The target is GTP-dependent dephospho-CoA kinase from Candidatus Marsarchaeota, possibly just one domain of it.

Target sequence: MPRLVWTLPLKLRPKLARPLDKVYSAHEFEKLISRVNPRRLVTVGDIVTASVIQKGIVPKIGIIDGKTKRERTDINLPFNLKKAKTWNPAGSISLDAIFTLRLLIFKKSPYILFIEGEEDLLTIPALILCPNGYTVCYGQPDMGVVCIKVNKNKRGLALSIFRQMEARLYE
Starting binder sequence: SLKEEEEEAKEDFKYYKKKMKKIYKKAKRIAKRGKKFSKKIDEKIFDELLKFRLDGNDEELIERILDILEQ

In silico complex, binder last:
């Protein structure tokens, strides 16, 4: 059965190659996550998610790629994290991922969300769906970690990007 | 309890999966008529996502998408 997705037009790729907000160095990121409420923290990407879990911080939602090897002892032993799974194709945001994120945001317990596909663009629906006061963090390759405190302006930015994406049926 | 939260989560995922199937069946019918989504339906879905996220009532979003797809 075909599924509904929004795909990123090629013209938007350069804009999204830039960080969406402040880039935190490793030191700055450690200070930030020690001060944020973990119940209002969403991490997107295997490296940033593993990094906070290794520091003993359990994010409200940790979004990771199903293709990443999970050999870290801290993930498998000290945390009995609840797990969910959804599908999201490369270069896209699926309706499946949107509804799954929405559901997990309103659960009491934290979750690891495994993505069949690629999680890169899921920062966008996370910014749209999370209430004000949440923090969404993702890794920016070779630069550090981008952390975004959700507010009306940042949600508006994410919505403006999503509006420029193109709905398709994915076979 | 943890068991109760897991049972509630299973019921909620089952509900969303059922609603997702309805949405995809409607989307498939639309695509067959025109081979692709019309831009008007795409714009309506984006407008509802914007409206509902700003209003914070996420459960109504699913029903609004279904209404748009039933037109």
């Amino acid at each position: 059965m075909p599924r509904l997705v929004w795909t990123l037009p090629l013209k938007l790729r350069p804009k999204l190659a830039r960080p969406l907000d402040k880039v935190y160095s490793a030191h700055e990121f450690e200070k930030l996550i020690s001060r944020v409420n973990p119940r209002r923290l969403v991490t997107v990407g295997d490296i940033v998610t593993a990094s906070v879990i290794q520091k003993g911080i359990v994010p409200k939602i940790g979004i990771i790629d199903g293709k990443t090897k999970r050999e870290r002892t801290d993930i498998n032993l000290p945390f009995n994290l609840k797990k969910a799974k959804t599908w999201n194709p490369a270069g896209s945001i699926s309706l499946d991922a949107i509804f799954t994120l929405r559901l997990l945001i309103f659960k009491k317990s934290p979750y690891i969300l495994f993505i069949e596909g690629e999680e890169d663009l899921l920062t966008i629906p996370a910014l749209i769906l999370c209430p004000n006061g949440y923090t969404v963090c993702y890794g920016q390759p070779d630069m550090g970690v981008v952390c975004i405190k959700v507010n009306k302006n940042k949600r508006g930015l994410a919505l403006s990007i999503f509006r420029q994406m193109e709905a398709r049926l994915y076979e | 309890s943890l068991k109760e939260e897991e049972e509630e989560a299973k019921e909620d995922f089952k509900y969303y999966k059922k609603k997702m199937k309805k949405i995809y069946k409607k989307a498939k019918r639309i695509a067959k008529r025109g081979k692709k989504f019309s831009k008007k339906i795409d714009e309506k879905i984006f407008d509802e996502l914007l409206k509902f996220r700003l209003d914070g009532n996420d459960e109504e979003l699913i029903e609004r998408i279904l209404d748009i797809l039933e037109q």

Nobody has measured binding here: every structure and every outcome below comes from a structure prediction model.

## Candidate 1: F46→N, D47→E, D58→S

We begin from the starting design, which is the best design so far, and make three replacements: F46→N and D47→E in helix 2, D58→S in helix 3. Together they are likely a setback, by the model's prediction. Neither version settles into a pose we can trust, so there are no contacts to compare. One guess is that polar asparagine is a poor substitute for greasy phenylalanine. The starting design stays.

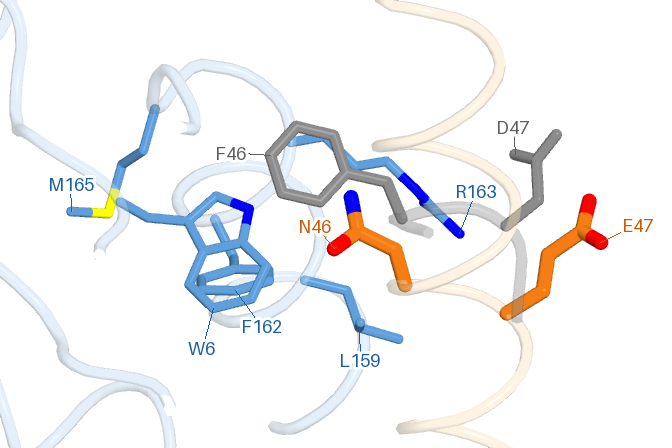
Close-up of F46→N and D47→E, with the old side chains gray, the new ones orange, and target residues W6, L159, F162, R163 and M165 blue. In every panel, a dashed line is a polar contact in that particular model; the text counts only contacts that most of the models share.

## Candidate 2: A27→D, L50→M, E59→D

Now one replacement in each helix: A27→D in helix 1, L50→M in helix 2, E59→D in helix 3. This variant is predicted to bind the target worse. Again the model commits to no pose before or after. L50→M and E59→D are mild swaps, while A27→D puts a charge where there was none, so that may be the costly one, but nothing here isolates it. We keep the starting design.

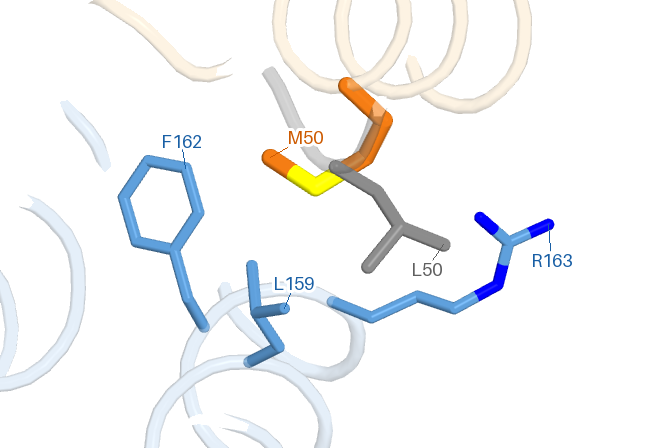
Close-up of L50→M, with target residues L159, F162 and R163.

## Candidate 3: Y16→F, L49→A, R53→A

Next, Y16→F in helix 1, L49→A in helix 2, and R53→A in the loop after helix 2. Benchmarked against the best design so far, this variant ranks lower for predicted binding. Without a dependable pose on either side, the contacts can't say why. Two of the three side chains shrink to alanine, and lost bulk may be part of it. The starting design carries on.

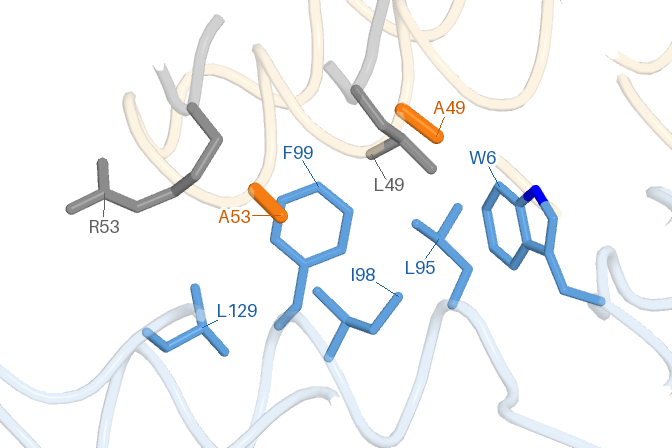
Close-up of R53→A and L49→A, with the old binder laid onto the new pose and target residues W6, L95, I98, F99 and L129.

## Candidate 4: I45→G

A single replacement this time, in helix 2: I45→G. The mutation is predicted to compromise affinity for the target. No trustworthy pose exists for either version, so any cause is inferred. Glycine has no side chain to offer and tends to loosen a helix, and either could hurt. The best design so far is unchanged.

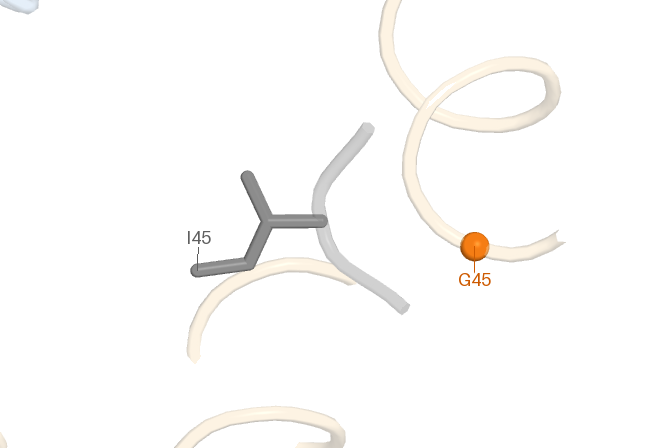
Close-up of I45→G, with the old binder laid onto the new pose; no target residue is close enough to be drawn.

## Candidate 5: Y24→I

Another single replacement, in helix 1: Y24→I. Here the model expects Y24→I to lower binding. The pose remains unsettled before and after. Isoleucine keeps the nonpolar character but gives up the aromatic ring and the hydroxyl, so one of those may matter at this position. Y24 stays.

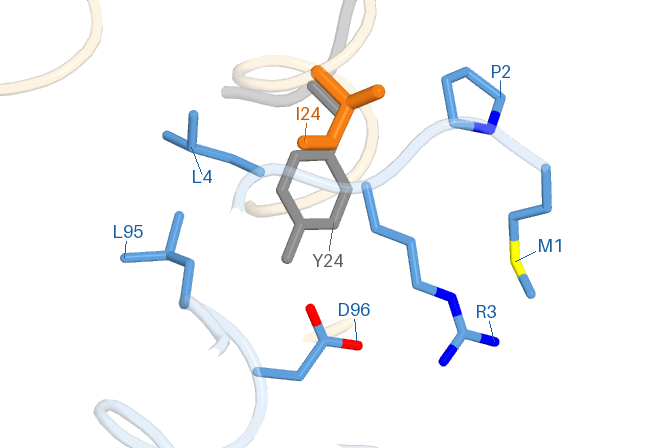
Close-up of Y24→I, with target residues M1, P2, R3, L4, L95 and D96.

## Candidate 6: E59→P

We move to helix 3 for E59→P, alone. It is likely a setback, the model predicts. There are still no reliable contacts to read. Proline stiffens the backbone and removes glutamate's charge, and this helix may tolerate one or both badly. E59 stays in the best design so far.

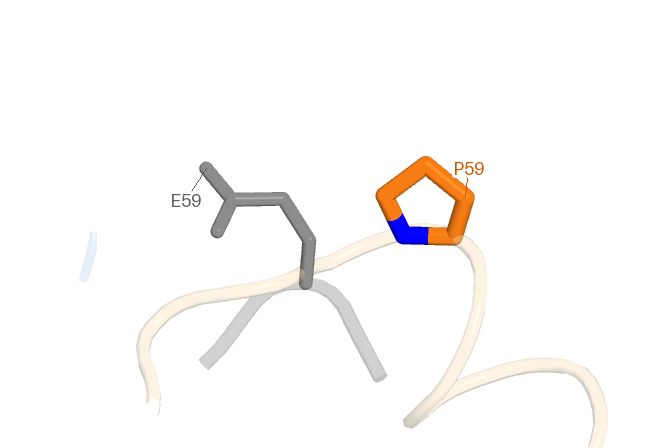
Close-up of E59→P, with the old binder laid onto the new pose; no target residue is close enough to be drawn.

## Candidate 7: L49→A, L50→K, D58→Q

Three replacements: the neighbors L49→A and L50→K in helix 2, and D58→Q in helix 3. The variant is predicted to bind the target worse. The model places neither version with confidence. The set trims one leucine, turns another into a charged lysine, and neutralizes an aspartate; losing nonpolar surface is a plausible cause, but the three can't be separated. The starting design holds.

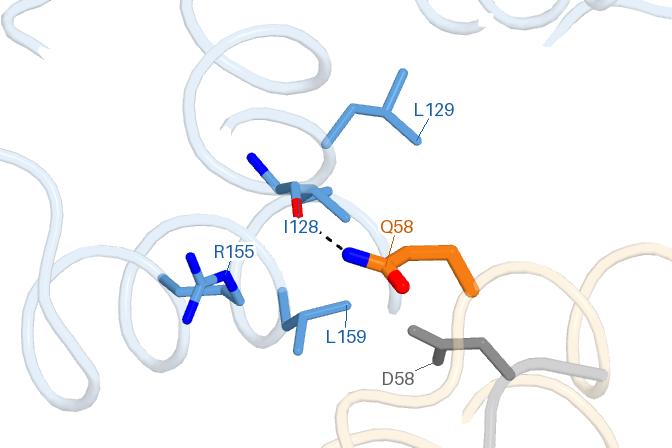
Close-up of D58→Q, with the old binder laid onto the new pose and target residues I128, L129, R155 and L159.

## Candidate 8: D12→N, E59→P

E59→P returns, now joined by D12→N in helix 1. Benchmarked against the best design so far, the pair ranks lower for predicted binding. No firm pose appears on either side. Since E59→P also ranks lower by itself, it may account for this result, which leaves D12→N unjudged. Neither is carried forward.

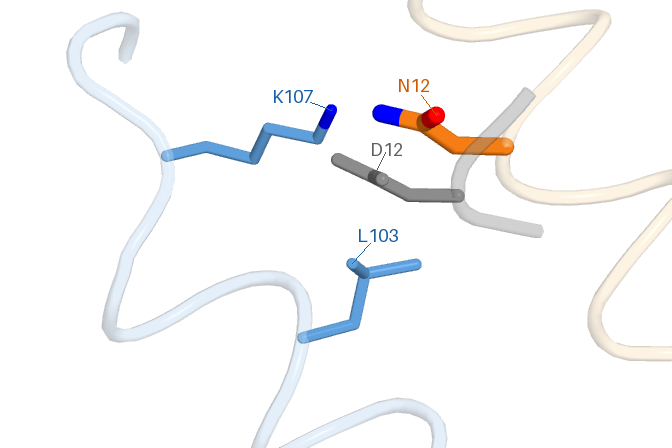
Close-up of D12→N, with target residues L103 and K107.

## Candidate 9: R53→I

Back to the loop after helix 2, for R53→I alone. The mutation is predicted to spare affinity for the target: it comes out about level. R53 has no dependable pose, but I53 does get one, resting against the target's I128 and L129. Isoleucine suits those nonpolar neighbors, yet the contact brings no predicted gain. R53 remains.

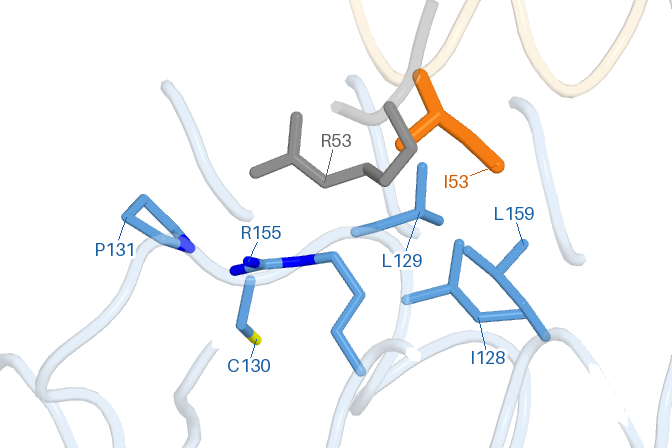
Close-up of R53→I, with target residues I128, L129, C130, P131, R155 and L159.

## Candidate 10: K21→I

In helix 1, K21→I swaps a charged side chain for a nonpolar one. Here K21→I keeps predicted binding about steady. The model finds no settled pose with either residue. That so large a change in polarity matters so little may mean the position contributes little. K21 stays.

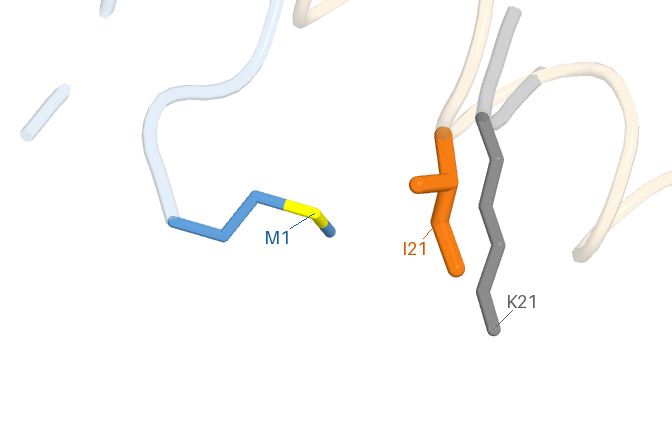
Close-up of K21→I, with target residue M1.

## Candidate 11: F13→W, M20→R

Two replacements in helix 1: F13→W, a larger aromatic, and M20→R, a charge in place of a nonpolar side chain. Together they are likely a setback, by prediction. The pose is undecided in both versions. The new charge at position 20 is the more drastic change and perhaps the more harmful, though the pair is not split. The starting design goes on.

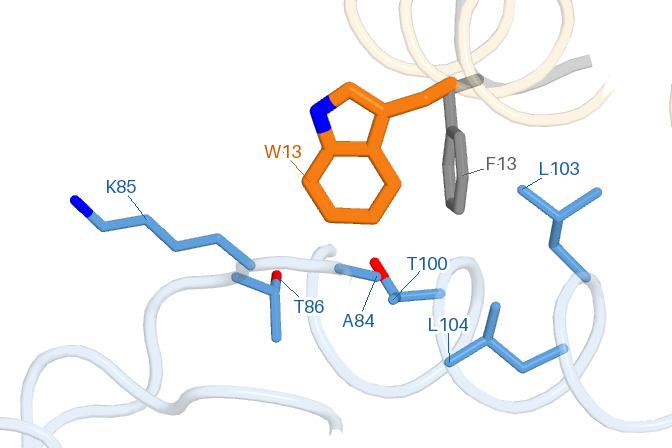
Close-up of F13→W, with target residues A84, K85, T86, T100, L103 and L104.

## Candidate 12: L2→I, D42→S

Next come L2→I, at the start of helix 1, and D42→S, in helix 2. This variant is predicted to bind the target far better. It also has readable contacts, where the starting design has none: I2 only grazes the target's K82, while S42 makes a hydrogen bond to W6. Serine is small, polar and uncharged, which may suit that spot, but the two replacements are not tested apart. Both carry forward, and this is the new best design so far.

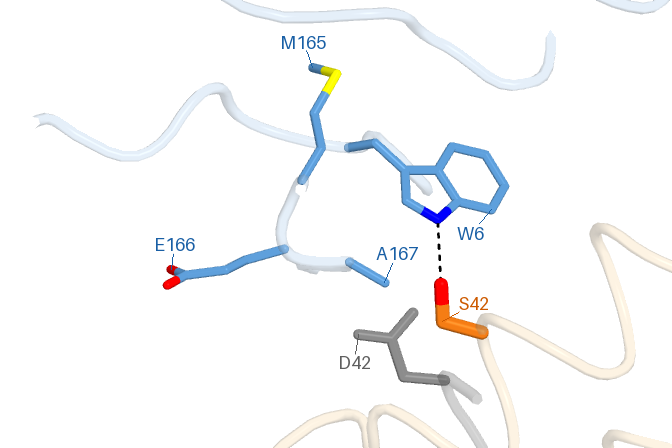
Close-up of D42→S, with target residues W6, M165, E166 and A167.

## Candidate 13: E8→D, D58→P

On that new background we try E8→D in helix 1 and D58→P in helix 3. Benchmarked against the best design so far, the variant ranks far lower for predicted binding. E8 has only a light touch on K107, and D8 loses it. D58 forms a salt bridge with the target's R102; P58 sits against F99 and L103 instead. Proline carries no charge to pair with arginine, a likely part of the loss. Other contacts shift too, with L49 leaving F99 and R53 reaching L129. Neither replacement is kept.

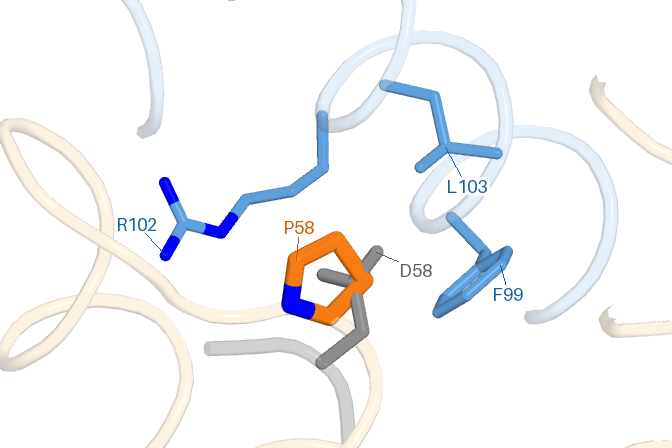
Close-up of D58→P, with target residues F99, R102 and L103.

## Candidate 14: D12→Q, M20→L, F46→I

Three replacements: D12→Q and M20→L in helix 1, F46→I in helix 2. Together they are predicted to boost affinity for the target. Q12 keeps its contact with L103 but trades a salt bridge with K107 for a hydrogen bond. L20 holds on to L95 and F99 and adds D96. I46 gives up I128 and L159, keeps F162 and R163, and gains W6. Elsewhere, K36 forms a salt bridge with E166. With contacts both won and lost, they don't say which replacement helps. All three carry forward.

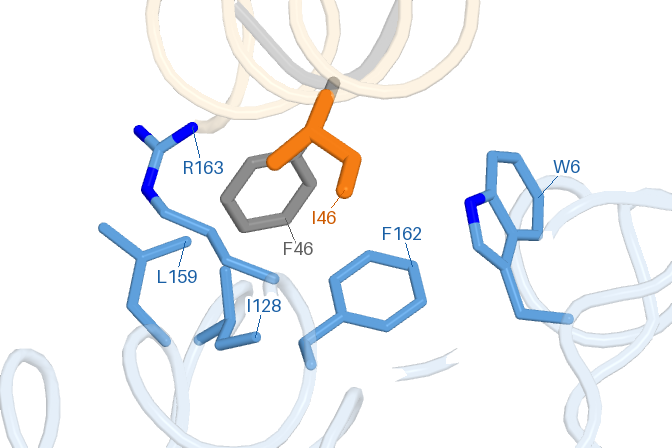
Close-up of F46→I, with target residues W6, I128, L159, F162 and R163.

## Candidate 15: Y16→I

A single replacement in helix 1: Y16→I. Here Y16→I is predicted to raise binding. On contacts alone that is surprising, because Y16 touches both F99 and L103 while I16 keeps only L103. Away from the site, K25 now meets M1 and K36 rests against E166. Isoleucine has no hydroxyl to accommodate beside nonpolar L103, which may help. I16 joins the best design so far.

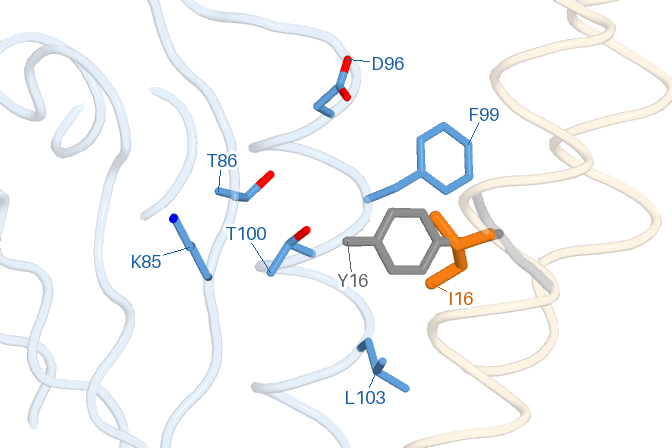
Close-up of Y16→I, with target residues K85, T86, D96, F99, T100 and L103.

## Candidate 16: E5→D, F37→L, G56→P

Now E5→D in helix 1, F37→L in the loop before helix 2, and G56→P in the loop before helix 3. The set is likely a wash, according to the model. E5's hydrogen bond to S109 gives way to a salt bridge between D5 and K82. L37 keeps L4 and the backbone pairing with A167, but loses side-chain contact with A167, R168 and L169. P56 sits more firmly on F106 than glycine does. Gains and losses may simply offset. Nothing is carried forward.

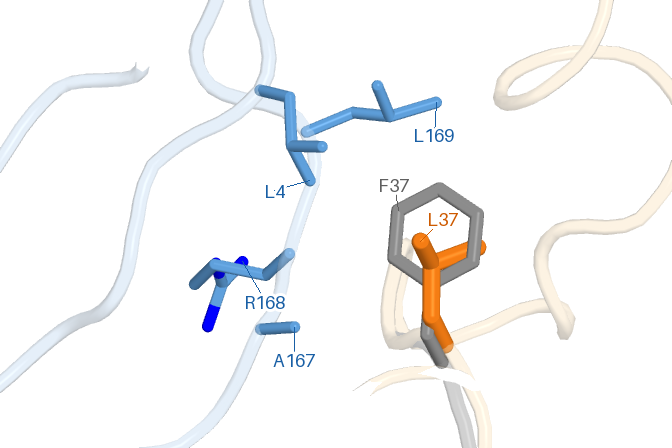
Close-up of F37→L, with target residues L4, A167, R168 and L169.

## Candidate 17: I45→Y, R53→K, D58→N

Three replacements again: I45→Y in helix 2, R53→K in the following loop, D58→N in helix 3. The variant is predicted to bind the target far worse. Y45 still sits against W6. K53 loses R53's packing on L129 and R155 yet remains a positive charge near R155. N58 keeps F99, but its link to R102 drops from a salt bridge to a hydrogen bond, as expected when aspartate's charge goes. Y24 and K35 also lose hydrogen bonds, to D96 and L169. The blame can't be divided, and the previous best stands.

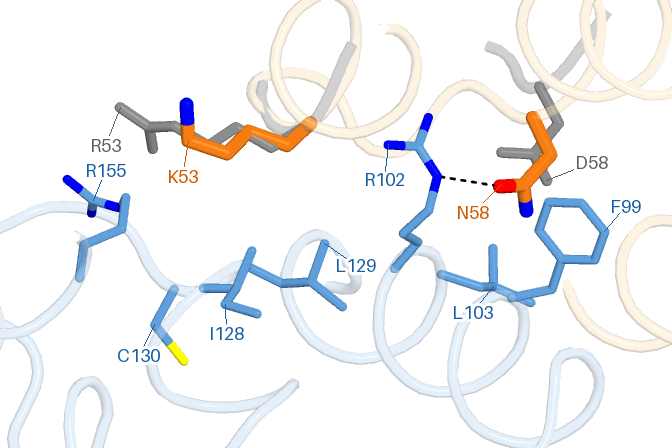
Close-up of R53→K and D58→N, with target residues F99, R102, L103, I128, L129, C130 and R155.

## The best design overall

The best design is the one reached with Y16→I. It carries L2→I, D12→Q, Y16→I, M20→L, D42→S and F46→I, is predicted to bind far better than the starting design, and has a confident modelled interface.

Final binder sequence: SIKEEEEEAKEQFKYIKKKLKKIYKKAKRIAKRGKKFSKKISEKIIDELLKFRLDGNDEELIERILDILEQ

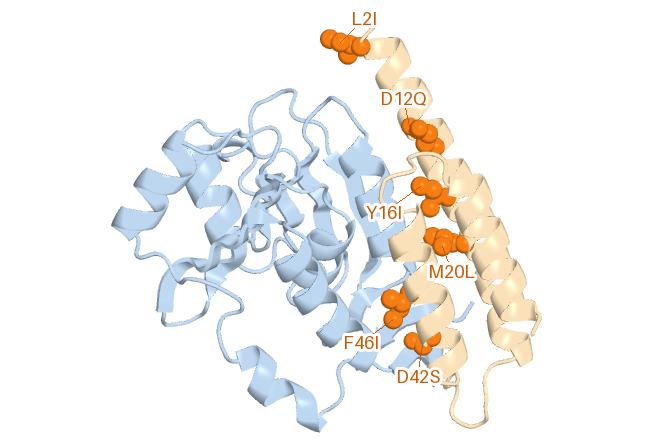
The whole final complex, with the target pale blue, the binder pale orange, and the side chains that differ from the start shown as orange spheres.

## What this target wants from a binder

The predictions favor a nonpolar face on helix 1, where F13, I16, L20 and I23 meet the target's A84, L95, F99 and L103. Isoleucine at 16 is the clearest case, since it is tested alone. Leucine at 20 appears in a favorable set, arginine in an unfavorable one. Y24 looks worth keeping: it touches M1, R3, L4, L95 and D96 and hydrogen-bonds to D96, and isoleucine there does worse.

In helix 2, the predictions favor a nonpolar side chain at 45, against W6; glycine alone is worse, and tyrosine belongs to a much worse set. Isoleucine at 46 and serine at 42 both come from favorable sets, so their own shares are uncertain. L49 and L50 meet I98 and L159, and every set that changes either one does worse.

Charge matters where it finds a partner. D58 pairs with R102, and all four substitutes, S, Q, P and N, sit in sets that rank lower, though never alone. K36 pairs with E166, K35 with E171, and D47 with R163. The loop backbone at K35 and F37 also hydrogen-bonds to L169 and A167, so that stretch is best left able to do so.

What to avoid, on these predictions, is proline at 59 and probably at 58, and losing the negative charge opposite R102. Some positions look forgiving: K21 and R53 each accept isoleucine with little predicted change.